# An antibody Fv against a LytR/AlgR family response regulator

The target comes from a LytR/AlgR family response regulator transcription factor of an uncultured Acetatifactor species.

Target sequence: MDYRIAVCDDEQIFIDRIRQILLDCEIRGFMDSRQLLQAVEAGERYDVIFLDIAMPGLDGIGLAREIRETDEDVVIVFVTSRTL

Starting design: VH: EVKLQQSGAELARPGTSVKLSCKASGYISDYLLVQWIKQRPGQGLEWIGAVLPADNKTRFSQKFKGKATLTADKSSSTAYMQLSSLSSEDSAVYFCARWVYNPDYDKPTLKSYWGQGTSVTVSA VL: DIVMTQSQKFMSTSIGDRVSITCKASQNIGNSLAWYQQKPGQSPKLLIYSASTRHTGVPDRFIGSESGTDFTLTISNMQSEDLADYFCQQYKHRSRAFGAGTKLELK

Modelled complex:
Amino acid sequence: MDYRIAVCDDEQIFIDRIRQILLDCEIRGFMDSRQLLQAVEAGERYDVIFLDIAMPGLDGIGLAREIRETDEDVVIVFVTSRTL
Amino acid sequence: EVKLQQSGAELARPGTSVKLSCKASGYISDYLLVQWIKQRPGQGLEWIGAVLPADNKTRFSQKFKGKATLTADKSSSTAYMQLSSLSSEDSAVYFCARWVYNPDYDKPTLKSYWGQGTSVTVSA
Amino acid sequence: DIVMTQSQKFMSTSIGDRVSITCKASQNIGNSLAWYQQKPGQSPKLLIYSASTRHTGVPDRFIGSESGTDFTLTISNMQSEDLADYFCQQYKHRSRAFGAGTKLELK
């Protein structure tokens, strides 16, 4: 029951939807992909990271690549706001 | 206030092992890496590796694979490093360190916590 | 593993001078570079992270900069308390290597 989850999406409503789906998890929301990247590079870890693909600047695919350079283990799940 | 308290100095013979500890006082998340760093007298800093207390998964610099074993005990807020097959090259001060990233501000901040260091002396 | 090279092991300087310490990464690390100051008998102190962001309480005279894989820590108006060892560390990749260090000394 103690999973730690990050959600990165530039729209708060989709972060809120994932919080509603995953009620028993500690969820940290990020609206800026670079802030999540900085947290992970500094040494913060998550069990699962949900990434919206379509984000301005560093998009979800780019963010996943950057995360993998420092964390090879985290589960990355791509989501799209169109499917929520 | 978070502090990292390391175990006391170790004197060891070649070929033996030692186990060092790093205990956090105050709250610090189990989802933040514990890093270990070596410094021989008059020398620079060498990154050994890190352990995540939440799952005990580890990562190492290539040089220290097979030399160091890293573990963590969440219930005691303590991380451990065991050094094996000790030689004079292992005589050094060993630090633990943790970074805490705080994204809750308009400008994110990073805090760096270091233990006081543990001296290991390996003598014939 | 990524190699971080601090090519000058020692640098001689004088109070009031501008001094620059360099660090080169063996591959692209973006801006994921930290600078530390260490005085004898002490643990390292974080000065700069994200290549150019000063840690809280670090004086304005400490300036971090980058160009590609070349990183520079500049101390403007060097003070006596700035005599120390300086280390860079990359944290872009899984192995968080340090440079070998640069010791600032008085002329």

All structures and binding effects here are inferred by computation, not observed. Binder residues carry H: (heavy chain) or L: (light chain), and target residues have no prefix. Numbering is sequential along each chain.

In the starting design, the first heavy-chain loop lies along a target loop, with backbone hydrogen bonds from H:Y31 to R45 and from H:L33 to G43. The third heavy-chain loop covers helical residues Q38, A39 and A42 and reaches a strand at R28 and F30. The light chain meets an acidic patch formed by E41, E66, E69 and E72.

## H:Y31 to Q, L:R94 to Y

Mutating Y to Q at position H:31 and R to Y at position L:94 is predicted to be very harmful. Glutamine keeps the backbone bond to R45 but loses tyrosine's packing against R45 and D47 and its hydrogen bond to D47. In the third light-chain loop, neutral L:Y94 rests on T70, giving up the E72 salt bridge and the backbone bond to E69.

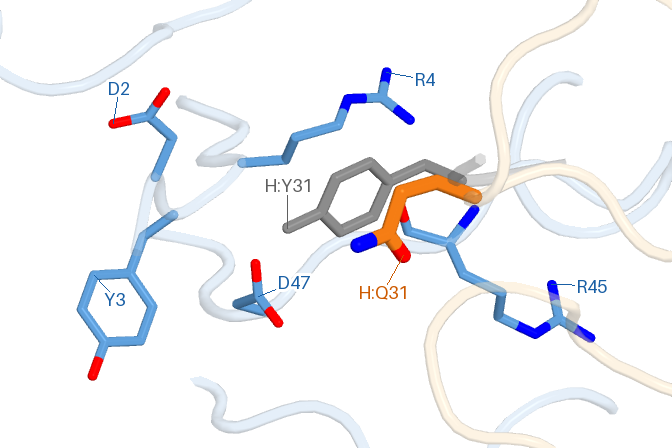
Y to Q at position H:31 near R4, R45 and D47, with the old side chain gray, the new orange and target residues blue. The close-ups each come from a single predicted structure, whose polar contacts are dashed; the text counts only contacts that most of the models share.

## H:L32 to N, L:R94 to K

The candidate with L to N at position H:32 and R to K at position L:94 is predicted to be helpful and becomes the parent. Asparagine hydrogen-bonds to E44, plausibly suiting a carboxylate better than leucine does. Lysine preserves arginine's bonds to E69 and E72 and also touches T70. Elsewhere, H:R59 gains a salt bridge to D73.

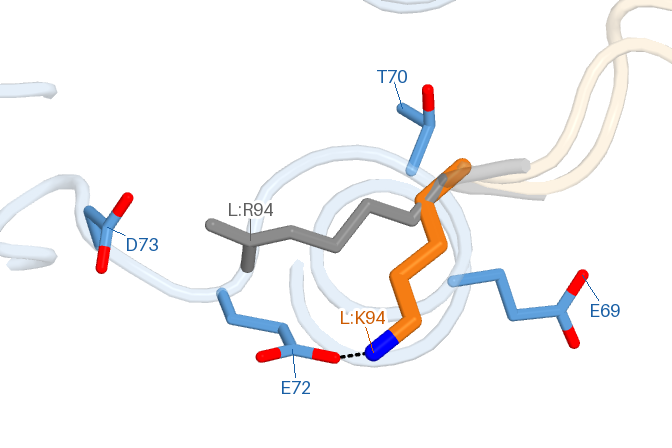
R to K at position L:94, with E69, T70 and E72.

## H:Y31 to L, H:Y105 to F

Together, Y to L at position H:31 and Y to F at position H:105 are predicted to be very harmful. Leucine still lies against R4 and R45 but loses D47. The parent's H:Y105 hydrogen-bonds to the backbone of G29, F30 and M31, whereas phenylalanine finds no lasting contact. Both mutations remove a hydroxyl, suggesting that hydrophobic bulk alone is insufficient.

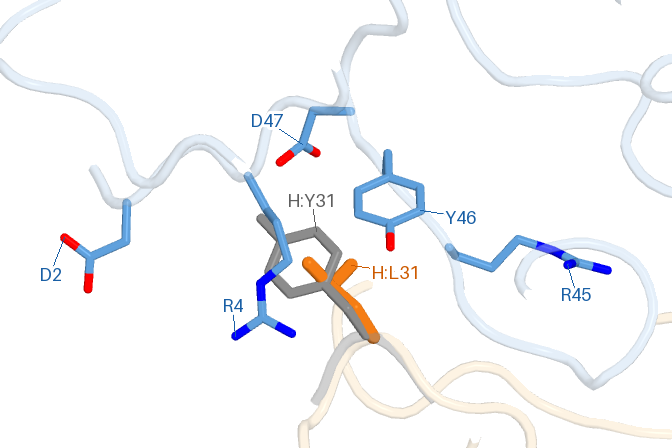
Y to L at position H:31, beside R4, R45 and D47.

## H:S29 to H, L:S32 to N

A strongly harmful effect is predicted for S to H at position H:29 with S to N at position L:32. Histidine gains a hydrogen bond to E44, and asparagine keeps serine's bond to E41 while adding packing. These first-loop contacts do not explain the setback.

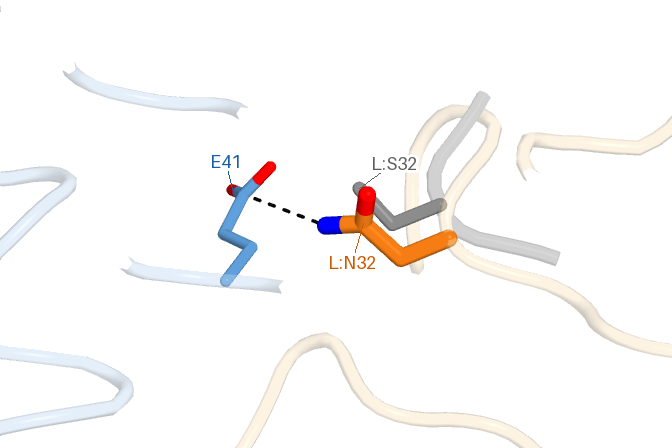
S to N at position L:32, beside E41.

## H:L52 to Y, H:W99 to F

Changing L to Y at position H:52 and W to F at position H:99 is predicted to be very harmful. The positions keep their respective partners, R45 and A42, but L:K94 loses its E69 backbone bond and its packing on T70 and E72. The cost may therefore arise away from the mutations.

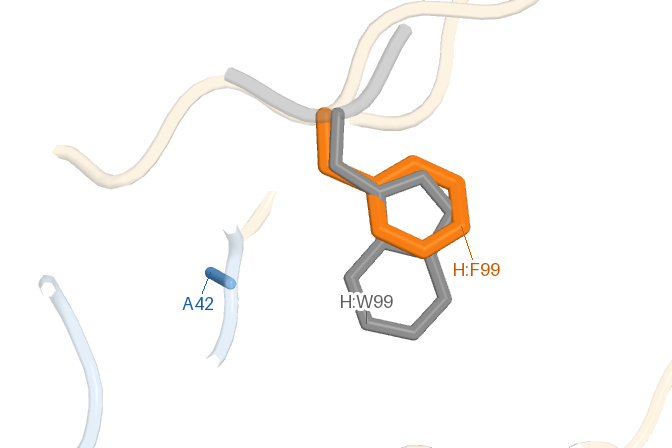
W to F at position H:99, with A42.

## H:Y31 to N, H:L110 to M

Next, Y to N at position H:31 with L to M at position H:110 is predicted to be severely harmful. Methionine settles against A42, which leucine only grazes. Asparagine, however, loses D47 and the packing on R45, probably because it is too short to span them.

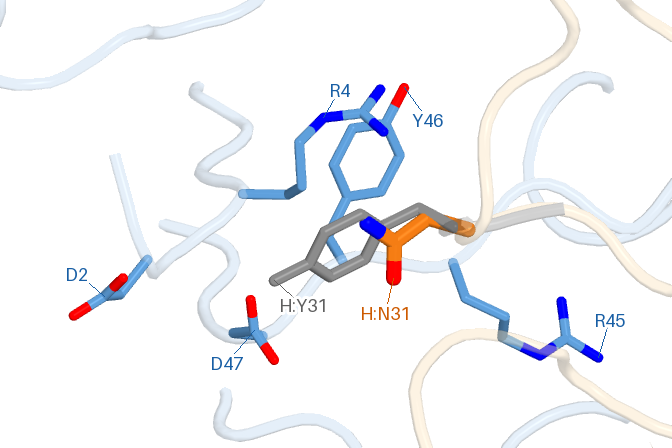
Y to N at position H:31, near R4, R45 and D47.

## H:W99 to I, H:P103 to N

Pairing W to I at position H:99 with P to N at position H:103 is predicted to be helpful, and both are carried forward. Isoleucine maintains the A42 contact, so a large ring seems unnecessary. Asparagine stays against F30 and trades proline's packing on R28 for a hydrogen bond to the G29 backbone, a plausible way to engage an exposed strand.

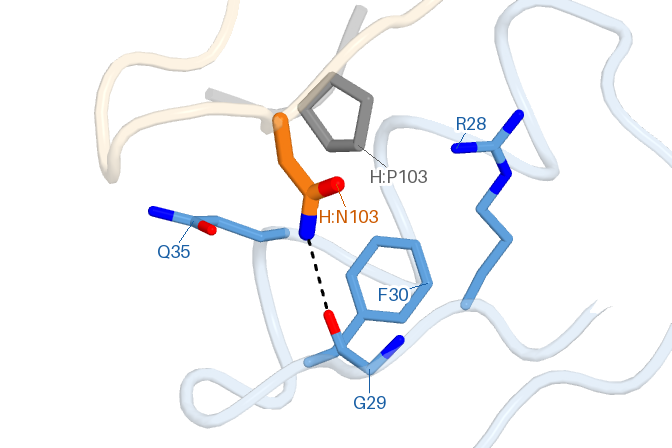
P to N at position H:103, with R28, G29 and F30.

## H:P108 to N, L:K92 to Y

The mutations P to N at position H:108 and K to Y at position L:92 are predicted to be very harmful. Proline's contact with Q35 and lysine's salt bridges to E41 and E66 disappear. Neither replacement holds on to the target, and the binder shifts, perhaps for want of a charged anchor.

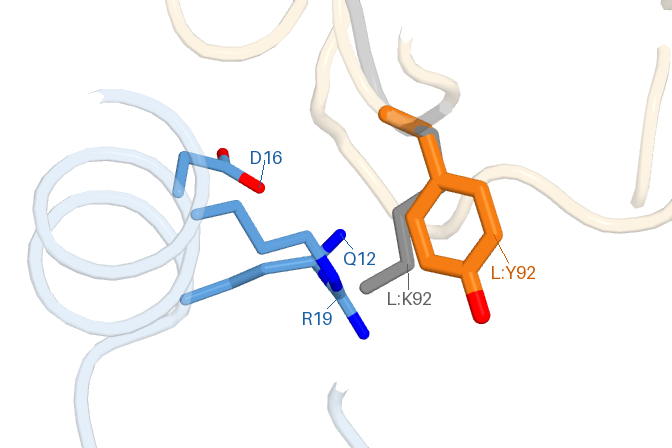
K to Y at position L:92, with the old binder overlaid on the new pose and Q12, D16 and R19 drawn.

## H:Y31 to A, H:P108 to D

Combining Y to A at position H:31 with P to D at position H:108 is predicted to be strongly harmful. Alanine retains only the R4 contact and the R45 backbone bond. Aspartate lets go of Q35, and H:N103 leaves G29 and F30, hinting that proline helps shape their shared loop.

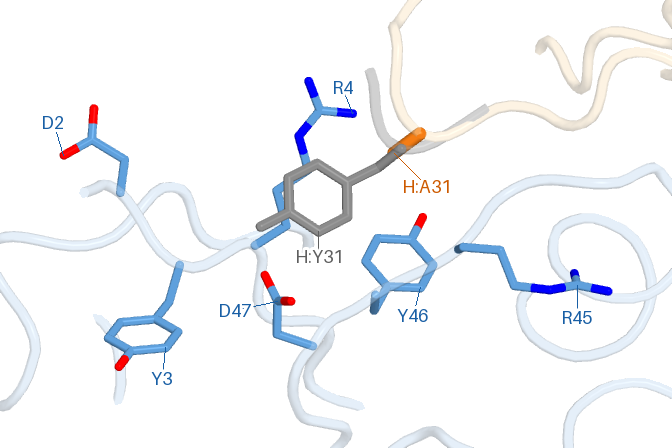
Y to A at position H:31, near R4, R45 and D47.

## L:S50 to A, L:Y91 to W

A helpful effect is predicted for S to A at position L:50 with Y to W at position L:91, making this candidate the parent. Alanine gives up a hydrogen bond to Q38, while tryptophan extends tyrosine's packing on E41 to include A42. Broader coverage of the helix may outweigh the lost bond, though neither mutation is tested alone.

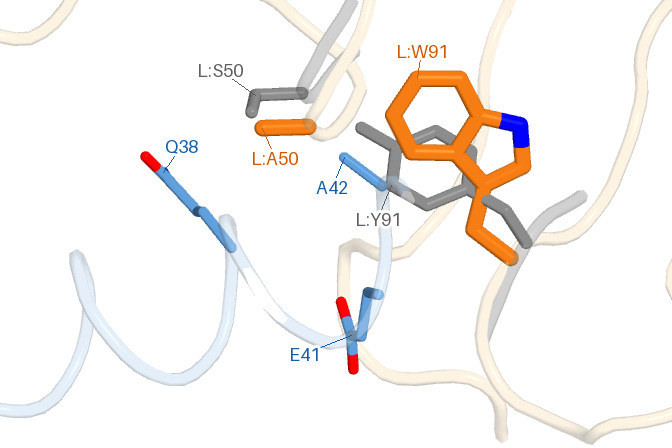
Y to W at position L:91 and S to A at position L:50, with Q38, E41 and A42.

## H:Y101 to K, L:K94 to N

Mutating Y to K at position H:101 and K to N at position L:94 is predicted to be harmful. H:K101 still lies against Q38 and A39 but hydrogen-bonds to Q35 instead of Q38. The short, neutral L:N94 loses the E72 salt bridge, a likely part of the cost.

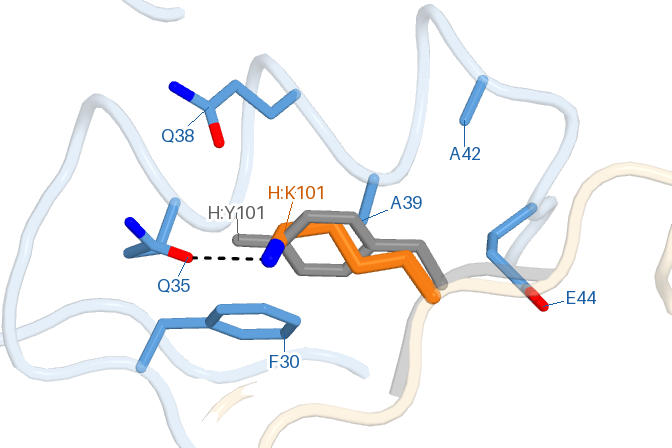
Y to K at position H:101, among Q35, Q38, A39 and E44.

## H:P108 to R, L:K92 to Q

The pair P to R at position H:108 and K to Q at position L:92 is predicted to be harmful. Arginine keeps the Q35 contact and adds a hydrogen bond. Glutamine hydrogen-bonds to E66, probably a poor substitute for lysine's charge pairing with both E41 and E66.

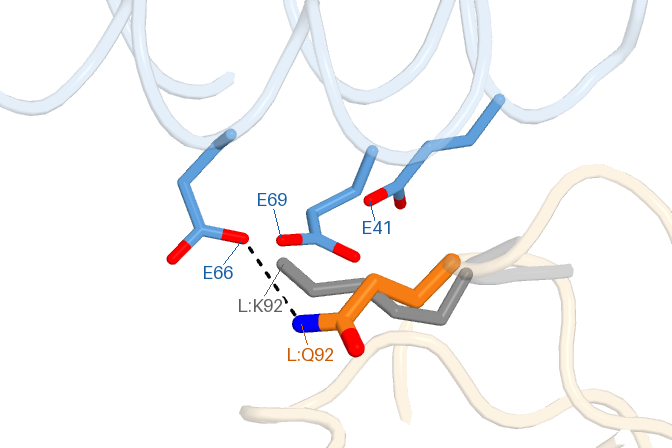
K to Q at position L:92, with E41, E66 and E69.

## H:L33 to V, L:Y49 to S

Introducing L to V at position H:33 and Y to S at framework position L:49 is predicted to be very harmful. Valine holds G43 but no longer reaches R45. Serine bonds to Q38, where tyrosine has no stable contact, yet the binder moves, separating H:Y101's hydrogen bond from Q38 and breaking L:K92's salt bridge to E41.

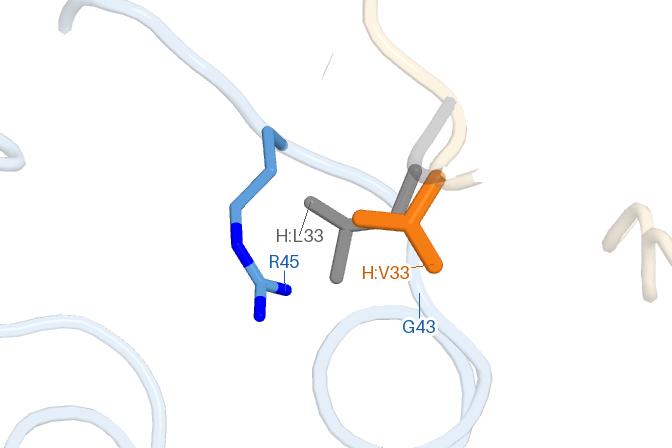
L to V at position H:33, beside G43 and R45.

## H:L52 to F, L:S32 to T

For L to F at position H:52 with S to T at position L:32, the predicted effect is very harmful. Phenylalanine still meets R45 and threonine still bonds to E41. New salt bridges form elsewhere, but H:N32 and H:L33 lose some packing and L:H93 loses its hydrogen bond to E69. The extra bulk may unsettle the surrounding fit.

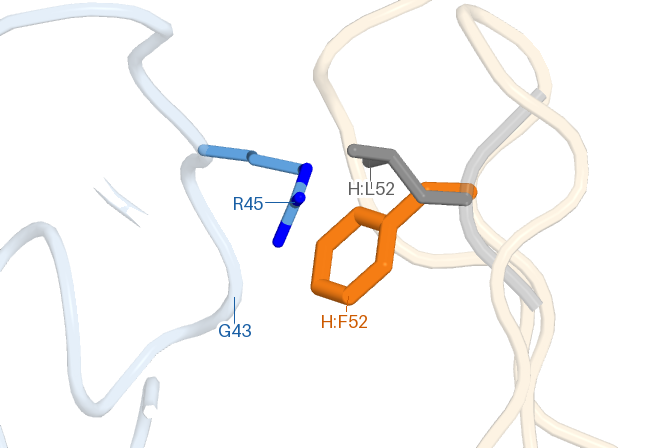
L to F at position H:52, near G43 and R45.

## H:K57 to Y, L:W91 to M

Changing K to Y at position H:57 and W to M at position L:91 is predicted to be harmful. Either residue at H:57 merely brushes D73. Methionine keeps A42 but loses E41, consistent with a broad ring fitting better, and H:Y101 loses its bond to Q38.

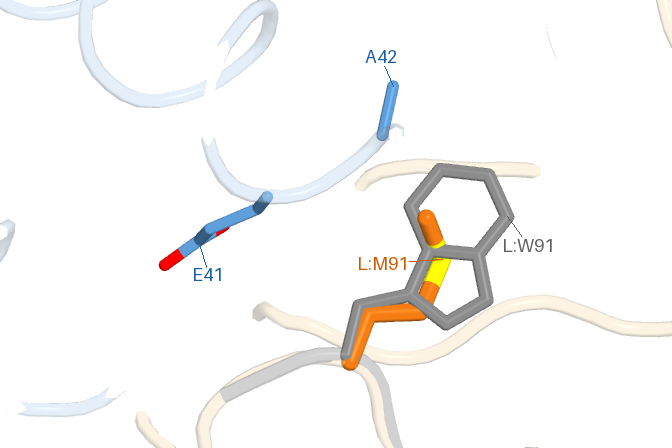
W to M at position L:91, with E41 and A42.

## The final design and what the target wants

The best design carries H:N32, H:I99, H:N103, L:A50, L:W91 and L:K94. Together, these mutations are predicted to be very helpful relative to the start, and the interface is modelled with confidence.

Final design: VH: EVKLQQSGAELARPGTSVKLSCKASGYISDYNLVQWIKQRPGQGLEWIGAVLPADNKTRFSQKFKGKATLTADKSSSTAYMQLSSLSSEDSAVYFCARIVYNNDYDKPTLKSYWGQGTSVTVSA VL: DIVMTQSQKFMSTSIGDRVSITCKASQNIGNSLAWYQQKPGQSPKLLIYAASTRHTGVPDRFIGSESGTDFTLTISNMQSEDLADYFCQQWKHKSRAFGAGTKLELK

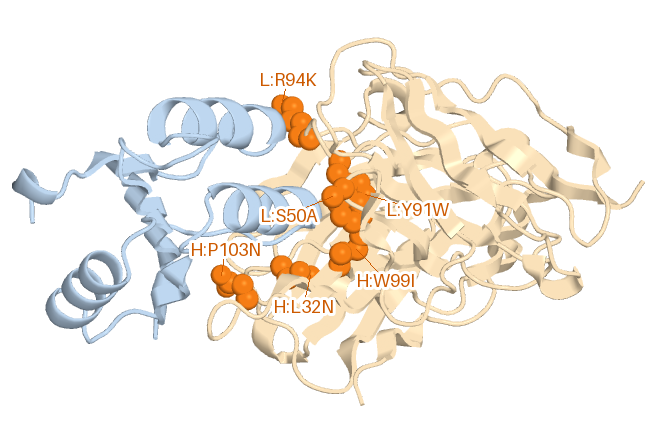
The final complex, with the target pale blue, the binder pale orange and mutated side chains as orange spheres.

The predictions favor a heavy chain that pairs its backbone with G43 and R45, with tyrosine at H:31 to reach D47 and a polar partner for E44 at H:32. The helix is best covered by aliphatic H:I99, aromatic H:Y101 and L:W91, and proline at H:108, while an amide at H:103 meets the strand. The acidic patch appears to want positive charge at L:92 and L:94.

The predictions argue against replacing H:Y31 or H:P108, neutralizing those light-chain lysines, shortening H:L33, or enlarging H:L52 or L:S32. Because every candidate carries paired mutations, each preference for a single position remains an inference.